Biochemist: The target is Profilin-P from Physarum polycephalum, and the starting design is an antibody Fv.

Target sequence: SWQTYVDEQLVGTGQLDGAIIIGLDGNSWASKNLTLKAGEGQAIAALFKTPANVFASGITINGIKYMGIKGDSRSIYGKKGATGVATVITGQCILIGYYNEKQQPGNAALVVEKLADYLIENGY

Starting design: VH: QVQLVQSGAEVKKPGASVKVSCKASGYFTYRQALHWVRQAPGQGLEWMGYIRPYDSLKKYNEKFRGKATMTSDTSASTAYMELSSLRSDDTAVYYCARLAPGSFALEYWGQGTTVTVSS VL: DIVMTQSPSTLSASVGDRVTITCKASQDIDDHLAWYQQKPGKAPKLLISDATTLRSGVPSRFSGSGSGTEFTLTISSLQPDDFATYFCQQYYKAPRTFGQGTKLEIK

The predicted pose of the binder on its target:
Amino acid sequence: SWQTYVDEQLVGTGQLDGAIIIGLDGNSWASKNLTLKAGEGQAIAALFKTPANVFASGITINGIKYMGIKGDSRSIYGKKGATGVATVITGQCILIGYYNEKQQPGNAALVVEKLADYLIENGY
Amino acid sequence: QVQLVQSGAEVKKPGASVKVSCKASGYFTYRQALHWVRQAPGQGLEWMGYIRPYDSLKKYNEKFRGKATMTSDTSASTAYMELSSLRSDDTAVYYCARLAPGSFALEYWGQGTTVTVSS
Amino acid sequence: DIVMTQSPSTLSASVGDRVTITCKASQDIDDHLAWYQQKPGKAPKLLISDATTLRSGVPSRFSGSGSGTEFTLTISSLQPDDFATYFCQQYYKAPRTFGQGTKLEIK
């Protein structure tokens, strides 16, 4: 199930403090320790249509604006101090991982990217 | 809301090729993959692979590599599958299919295109 | 490739019966299994995803259970409309593979 992916392959790795999977319409499919404010899911999905906008507007998750540090057709990363977010789009969903100051940004991003690779490999 | 409409039945001779089309109606994001599944007469279903129109990412079931070529035309919301060097055992119904939001399973299916290869 | 084996190949039952169809995977596929119903001349219809999740619009008499390598589709009270062939499919690892099918005949 989608909740199992969040629980075991995202948060359960220890590399993410919270995670959420949303559809391309912006609606949540599963989450743990991370919620989106109204409209944020749709805004994140819209960023993937023009990823370079993240460098100007940032990416807002749970009311927190993260400064864009990567924005391409597959992945958008944001940072705020020692915390940050890694987001990766697939054909039908967007994976979103949050890491705190005790976690390594590179490891957090790898965890999200690895799950995305698995989904894409299976035609997602 | 989501409909996949496939091209009509084809009758071909061995050695020929055929190109099946699958047009999506309704509004899709160009990021959604289109899967192809075949069913030989009286037989089970076989997953052939998928194409993602956004970046033309393709994954073939190795059984069909070299036999099937998947392409897409994003402006026409249409995916294609070409079968080459047809043999009688390529006779089958060919379906296109897509995943629904929130589903990892194939939920939306085209009506199927019957390809008959007669010697 | 992950081999999906269904049993039985053909099943005869009466309206009102409780029917079970099993599907065995050649390796652990977690819960990444779907059940499809197919009537003659029609495309498959998705009944159940993720082993147990009933799809919208599918009658509640259908249920799925299992995880790992063994899975069961159950029809709690067979109706005339349930005459069809049933397939399981795994989507744990590409290529996606289907079981060989179970033809359910109402008698």

How does this Fv sit on the target?

Structural biologist: It has no reliable placement to begin with. Every structure and binding outcome here is computed, and none is measured. Numbering runs sequentially along each chain, without an antibody scheme, and binder residues are marked VH or VL. Each mutant is built on, and compared with, the best design so far, which we call the template.

Biochemist: What happens with VH R31→Y + VL A94→K?

Structural biologist: Predicted affinity is about the same, so the template stays. CDR-H1 trades a positive charge for an aromatic ring and CDR-L3 gains a lysine, but the Fv still finds no definite position, leaving no contacts to interpret.

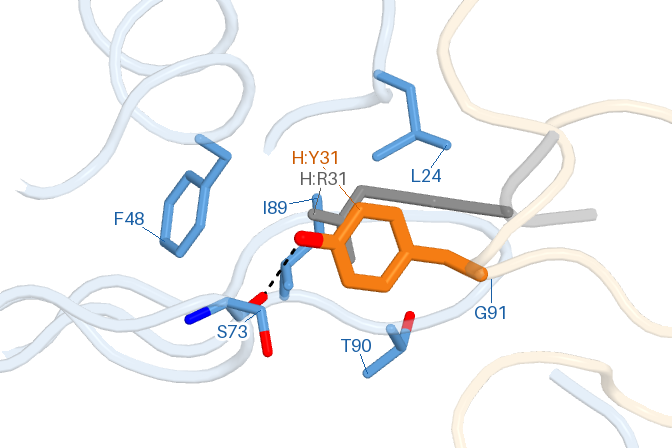
VH R31→Y near target L24, F48, S73 and I89, with the old side chain gray, the new one orange and target residues blue. Here and below, any dashes link polar atoms that lie close in one sampled model; the discussion ignores those that don't recur across predictions.

Biochemist: And VH Y50→R + VH A100→W?

Structural biologist: That pair is computed to be probably unfavorable, and it is dropped. It puts a charge in CDR-H2 and a bulky ring in CDR-H3. Neither mutant nor template docks convincingly, so the cause is unclear.

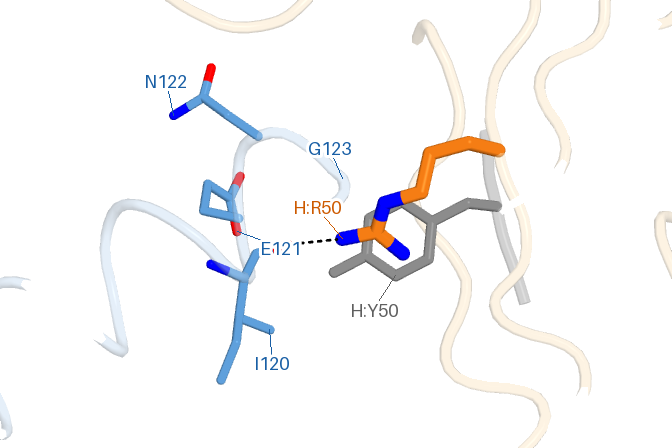
VH Y50→R beside target I120, E121, N122 and G123.

Biochemist: What about VH Y54→L + VH P101→S + VL T52→D?

Structural biologist: The modelled interface improves, and this becomes the template. A defined pose emerges, with VH S101 in CDR-H3 grazing target W29, Q92 and Y124. VH L54 in CDR-H2 and VL D52 in CDR-L2 make no consistent contact. Removing proline may let CDR-H3 adopt a more suitable backbone shape, though the three changes cannot be credited separately.

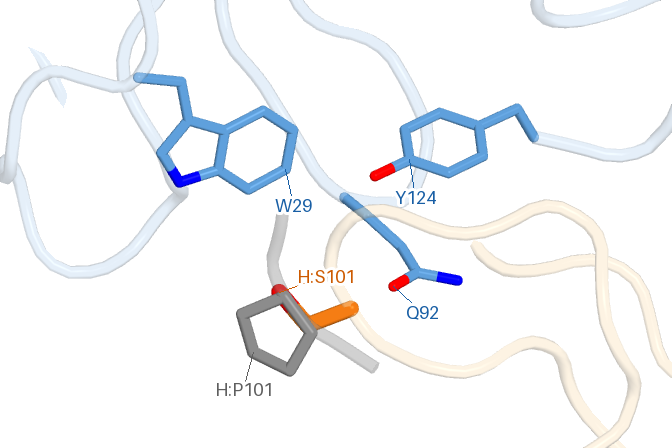
VH P101→S with target W29, Q92 and Y124.

Biochemist: What does VH S101→D do at that same position?

Structural biologist: It is predicted to boost binding and is carried forward. Where serine only brushed the surface, aspartate rests against target W29 and hydrogen-bonds to target Q92. Nearby, VH R98 now meets target Q92, and the VH A100 backbone bonds to target Y124. A carboxylate is a good acceptor for a glutamine amide, and that pairing may settle the whole loop.

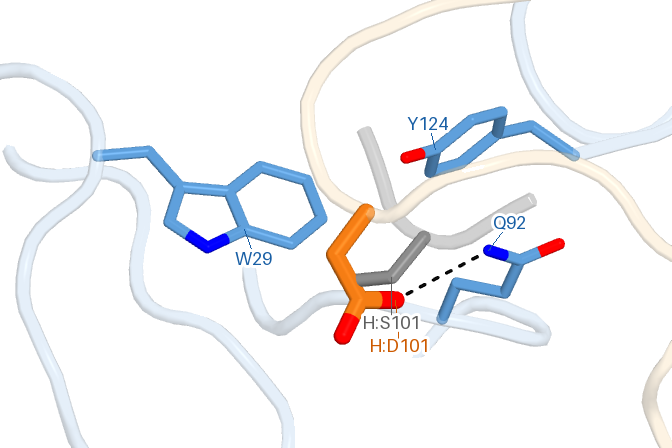
VH S101→D with target W29, Q92 and Y124.

Biochemist: How does VH F28→D + VH R52→I fare?

Structural biologist: Predicted affinity is far lower, so both are discarded. In the template, VH F28 of CDR-H1 lies against target L24, F48, K49 and I89, while VH R52 of CDR-H2 just reaches target I120. The mutant has no dependable pose. Pushing a carboxylate into that largely hydrophobic patch could be costly, but the isoleucine may contribute too.

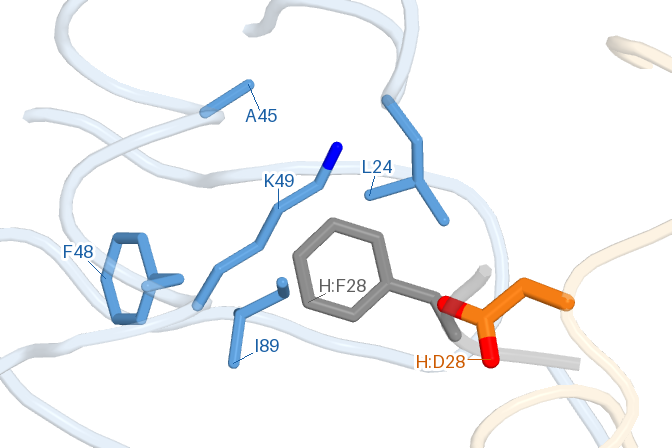
VH F28→D among target L24, A45, F48, K49 and I89.

Biochemist: And VH G102→K, in CDR-H3?

Structural biologist: It is computed to be roughly neutral, and the template keeps glycine. Both residues hydrogen-bond through their backbone to target W2 and Y124, and lysine adds packing against target W29. VH R52 and VH S103 gain hydrogen bonds, but VH Y50 loses one, and VH R31 and VH A33 lose packing. The gains and losses may simply cancel.

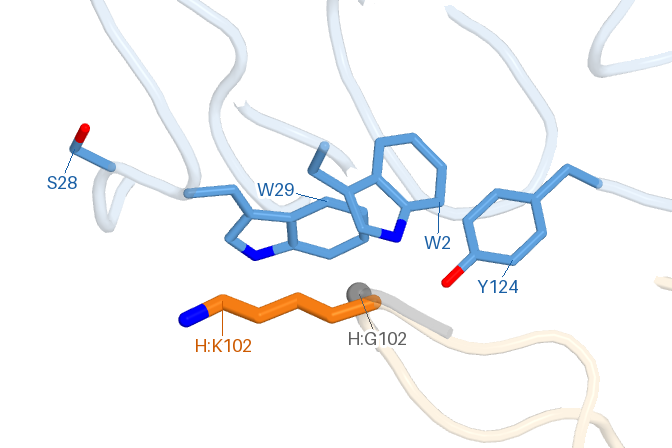
VH G102→K with target W2, S28, W29 and Y124.

Biochemist: What comes of VH A100→V + VH G102→D?

Structural biologist: The pair is predicted to destabilize the complex severely and is not kept. In the template, the VH A100 backbone bonds to target Q92 and Y124, and the VH G102 backbone to target W2 and Y124. The mutant cannot be placed reliably. Since lysine fits at VH 102, merely losing glycine is an unlikely cause. Branched valine may crowd the loop, or a second acid beside VH D101 may disturb it.

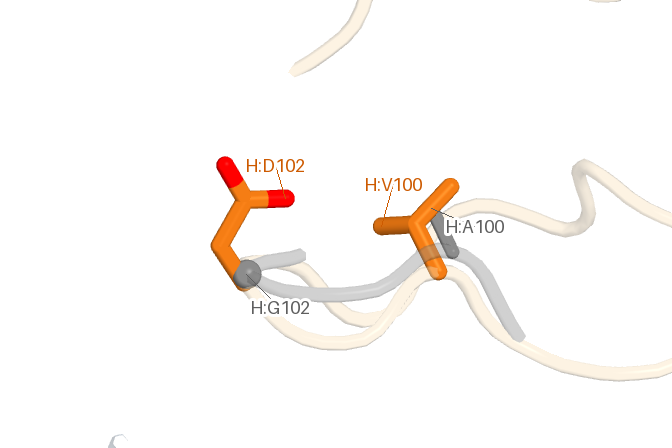
VH A100→V + VH G102→D, with the template overlaid on the mutant's pose.

Biochemist: And VH L99→E + VH F104→R?

Structural biologist: The modelled interface deteriorates sharply, so the template stands. Both original CDR-H3 side chains lean on target Y124. VH F104 also contacts target L119 and N122, and the VH L99 backbone bonds to target Q92. With two charges in their place, the defined pose disappears. This surface probably needs nonpolar partners, although either change could dominate.

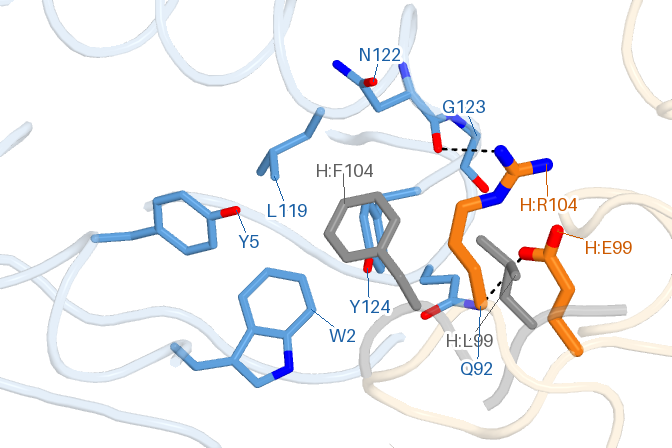
VH L99→E + VH F104→R near target W2, Q92, L119, N122 and Y124.

Biochemist: What is the result of VH F28→W?

Structural biologist: Predicted affinity is slightly higher, and tryptophan joins the template. It touches the same target residues as phenylalanine: L24, F48, K49 and I89. The larger ring may cover that patch a little more fully.

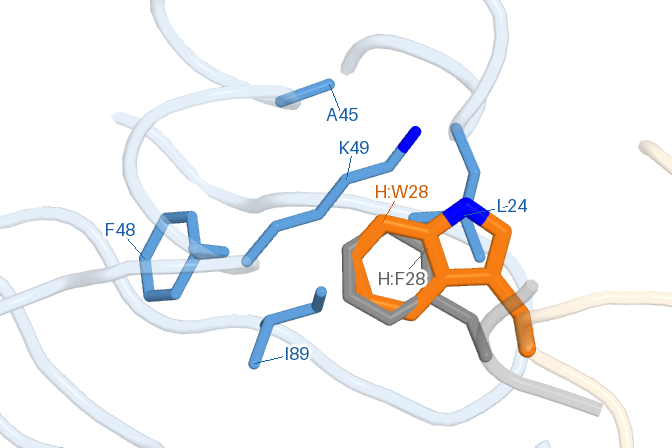
VH F28→W among target L24, A45, F48, K49 and I89.

Biochemist: How about VL R96→Y?

Structural biologist: Predicted binding is essentially unchanged, so arginine stays. That CDR-L3 arginine has no persistent contact in the template, and tyrosine only skims target N122. VH Y50 gains a hydrogen bond to the backbone of target G123, without evident benefit.

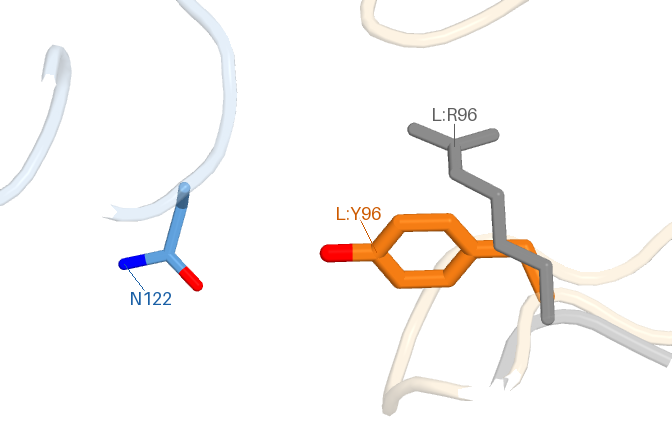
VL R96→Y beside target N122.

Biochemist: What about VH R52→H + VH L54→Y + VH G102→K?

Structural biologist: Together they are predicted to stabilize the complex, and all three enter the template. Where arginine hardly reached target I120, VH H52 nestles against target I120 and G123 and bonds to the backbone of target Y124. The restored VH Y54 hydrogen-bonds to target S73, whereas leucine had no regular partner. VH K102 keeps the backbone bonds and adds contact with target W29, and VH W28 now reaches target A45. Lysine alone was neutral earlier, which suggests the gain involves the CDR-H2 changes or the combination.

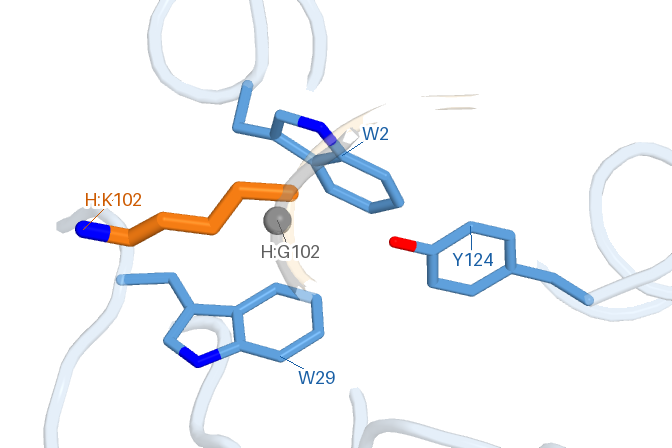
VH G102→K with target W2, W29 and Y124.

Biochemist: And VH W28→Y + VH H52→Y + VH L57→I?

Structural biologist: That set is computed to be strongly unfavorable and is left behind. VH Y28 retains target L24, A45 and K49 but loses target F48 and I89. In CDR-H2, VH I57 gives up leucine's contact with target I120. VH Q32 also parts from target G91, and VH Y27 shifts from target K49 to target L24 and D25. VH Y52 actually adds contacts, including target G91 and a bond to the target I120 backbone. Its larger ring might displace neighboring loops, but no single change is isolated.

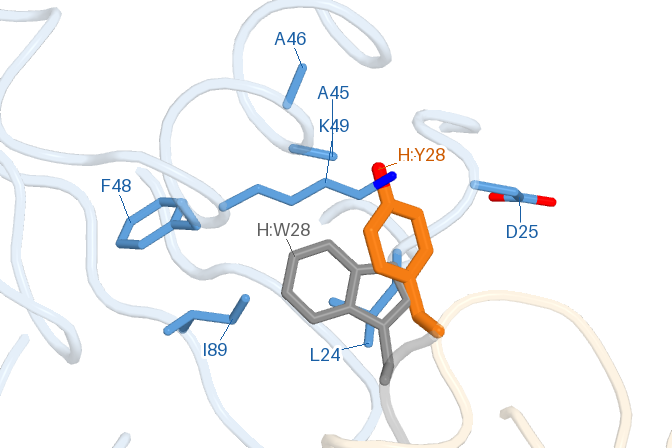
VH W28→Y near target L24, D25, A45, F48, K49 and I89.

Biochemist: What does VH Y27→W + VH L57→W + VH L99→Y give?

Structural biologist: It is predicted to diminish binding greatly, and the template is retained. There, VH Y27 in CDR-H1 meets target K49, VH L57 meets target I120, and VH L99 fits against target G123 and Y124 while its backbone bonds to target Q92. Enlarging all three leaves no trustworthy pose. Crowding is plausible, though I cannot say at which site.

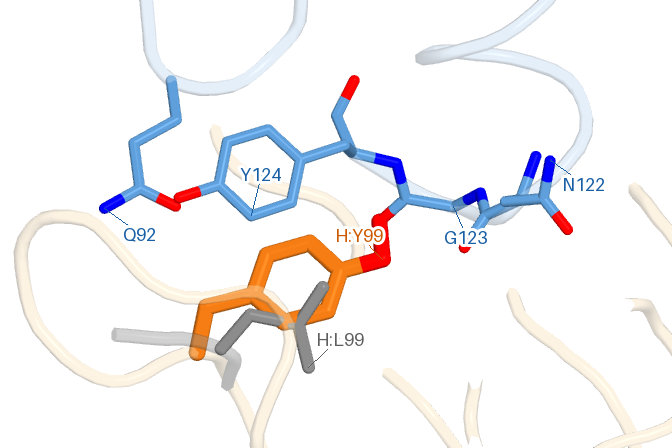
VH L99→Y with target Q92, N122, G123 and Y124.

Biochemist: How does VH P53→L + VL K93→S compare?

Structural biologist: The modelled interface improves slightly, making this the template. Neither position, in CDR-H2 and CDR-L3 respectively, holds a lasting contact before or after. Elsewhere, VH Y50 gains packing with target N122 and VH F104 with target L119, while VH Q32 lets go of target G91 and Q92. The effect appears indirect, and the contacts do not clearly explain it.

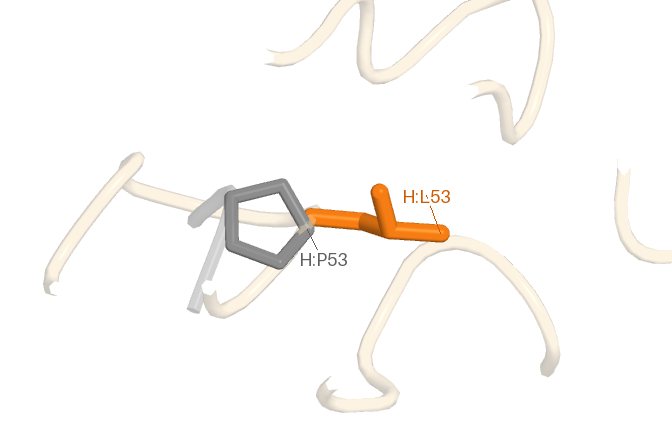
A close view of VH P53→L.

Biochemist: And VL H32→D + VL A94→L?

Structural biologist: Predicted affinity is higher, and both are adopted. VL 32 in CDR-L1 has no stable contact with either side chain. In CDR-L3, VL L94 lightly touches target E121 and N122, which alanine did not, and VL R96 gains a hydrogen bond to the target N122 backbone. The pair may help seat VL against the end of that helix, though their shares are unknown.

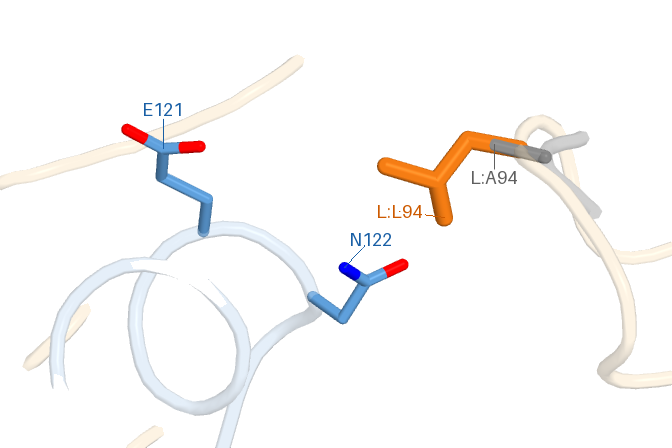
VL A94→L beside target E121 and N122.

Biochemist: What happens with VH W28→G?

Structural biologist: Predicted affinity holds about level, and the template keeps tryptophan. Its ring contacts target L24, A45, K49 and I89 and bonds to the target L24 backbone, whereas glycine merely brushes target L24 and G91. However, VH Y30 now meets target K49, VH R31 meets target G91, and VH Q32 forms a backbone-to-backbone bond with that same glycine. CDR-H1 seems able to compensate, so the earlier mutant containing VH F28→D probably suffered from more than a missing ring.

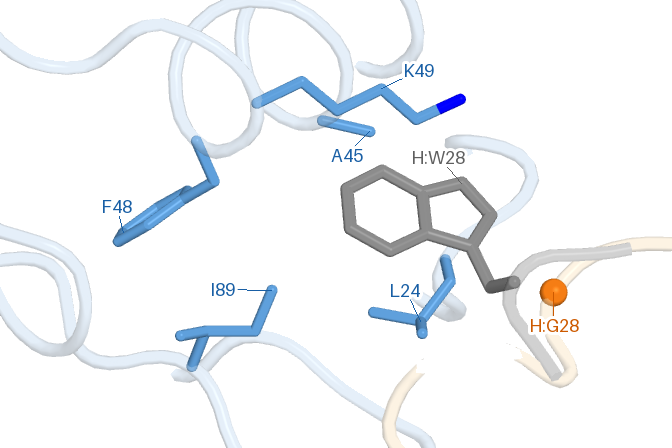
VH W28→G among target L24, A45, F48, K49 and I89.

Biochemist: And VH Y50→T?

Structural biologist: It is predicted to diminish binding, so tyrosine remains. The ring lies along target E121, N122 and G123 and hydrogen-bonds to the target E121 backbone. Threonine scarcely reaches target G123, and VH H35 loses its bond to that residue's backbone. A new salt bridge from VH K59 to target E121 and a bond from VH Y54 to target S73 apparently cannot replace what the longer aromatic side chain provides.

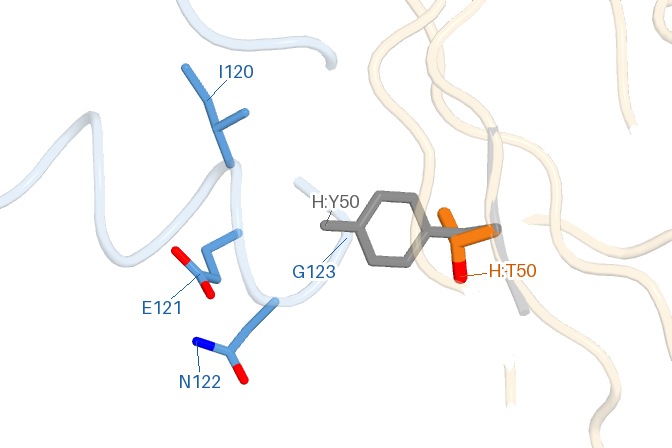
VH Y50→T beside target I120, E121, N122 and G123.

Biochemist: Which design is best overall?

Structural biologist: The template that took in VL H32→D + VL A94→L. Its predicted affinity is far higher than the starting design's, and its interface is modelled with confidence. Relative to the start, it also carries VH F28→W + VH R52→H + VH P53→L + VH P101→D + VH G102→K + VL T52→D + VL K93→S.

Final design: VH: QVQLVQSGAEVKKPGASVKVSCKASGYWTYRQALHWVRQAPGQGLEWMGYIHLYDSLKKYNEKFRGKATMTSDTSASTAYMELSSLRSDDTAVYYCARLADKSFALEYWGQGTTVTVSS VL: DIVMTQSPSTLSASVGDRVTITCKASQDIDDDLAWYQQKPGKAPKLLISDADTLRSGVPSRFSGSGSGTEFTLTISSLQPDDFATYFCQQYYSLPRTFGQGTKLEIK

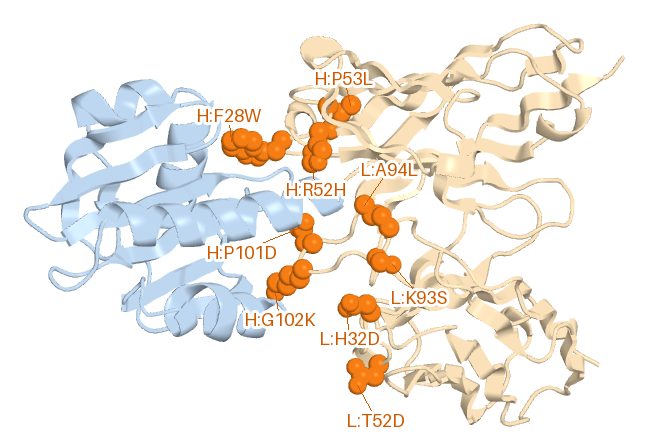
The whole final complex, with the target pale blue, the binder pale orange and side chains that differ from the start as orange spheres.

Biochemist: So what does this target want from a binder?

Structural biologist: The predictions favor a CDR-H3 whose backbone hydrogen-bonds to target W2, Q92 and Y124. Aspartate at VH 101, against target W29 and Q92, has the clearest support as a single gain. Around it, they favor keeping nonpolar VH L99 and VH F104 and small VH A100, while VH 102 accepts glycine or lysine.

They also favor side chains that reach the exposed backbone of target I120 through G123: tyrosine at VH 50, histidines at VH 35 and VH 52, and arginine at VL 96. Of these, only the tyrosine is supported by a single change. On the patch around target L24 and I89, tryptophan at VH 28 slightly outdoes phenylalanine, yet glycine does about as well, so a ring is optional.

The predictions argue against shortening VH Y50 to threonine. More tentatively, because these changes came in groups, they disfavor acids at VH 28 or VH 102, charges at VH 99 or VH 104, branching at VH 100, and extra bulk at VH 52, VH 57 or VH 99.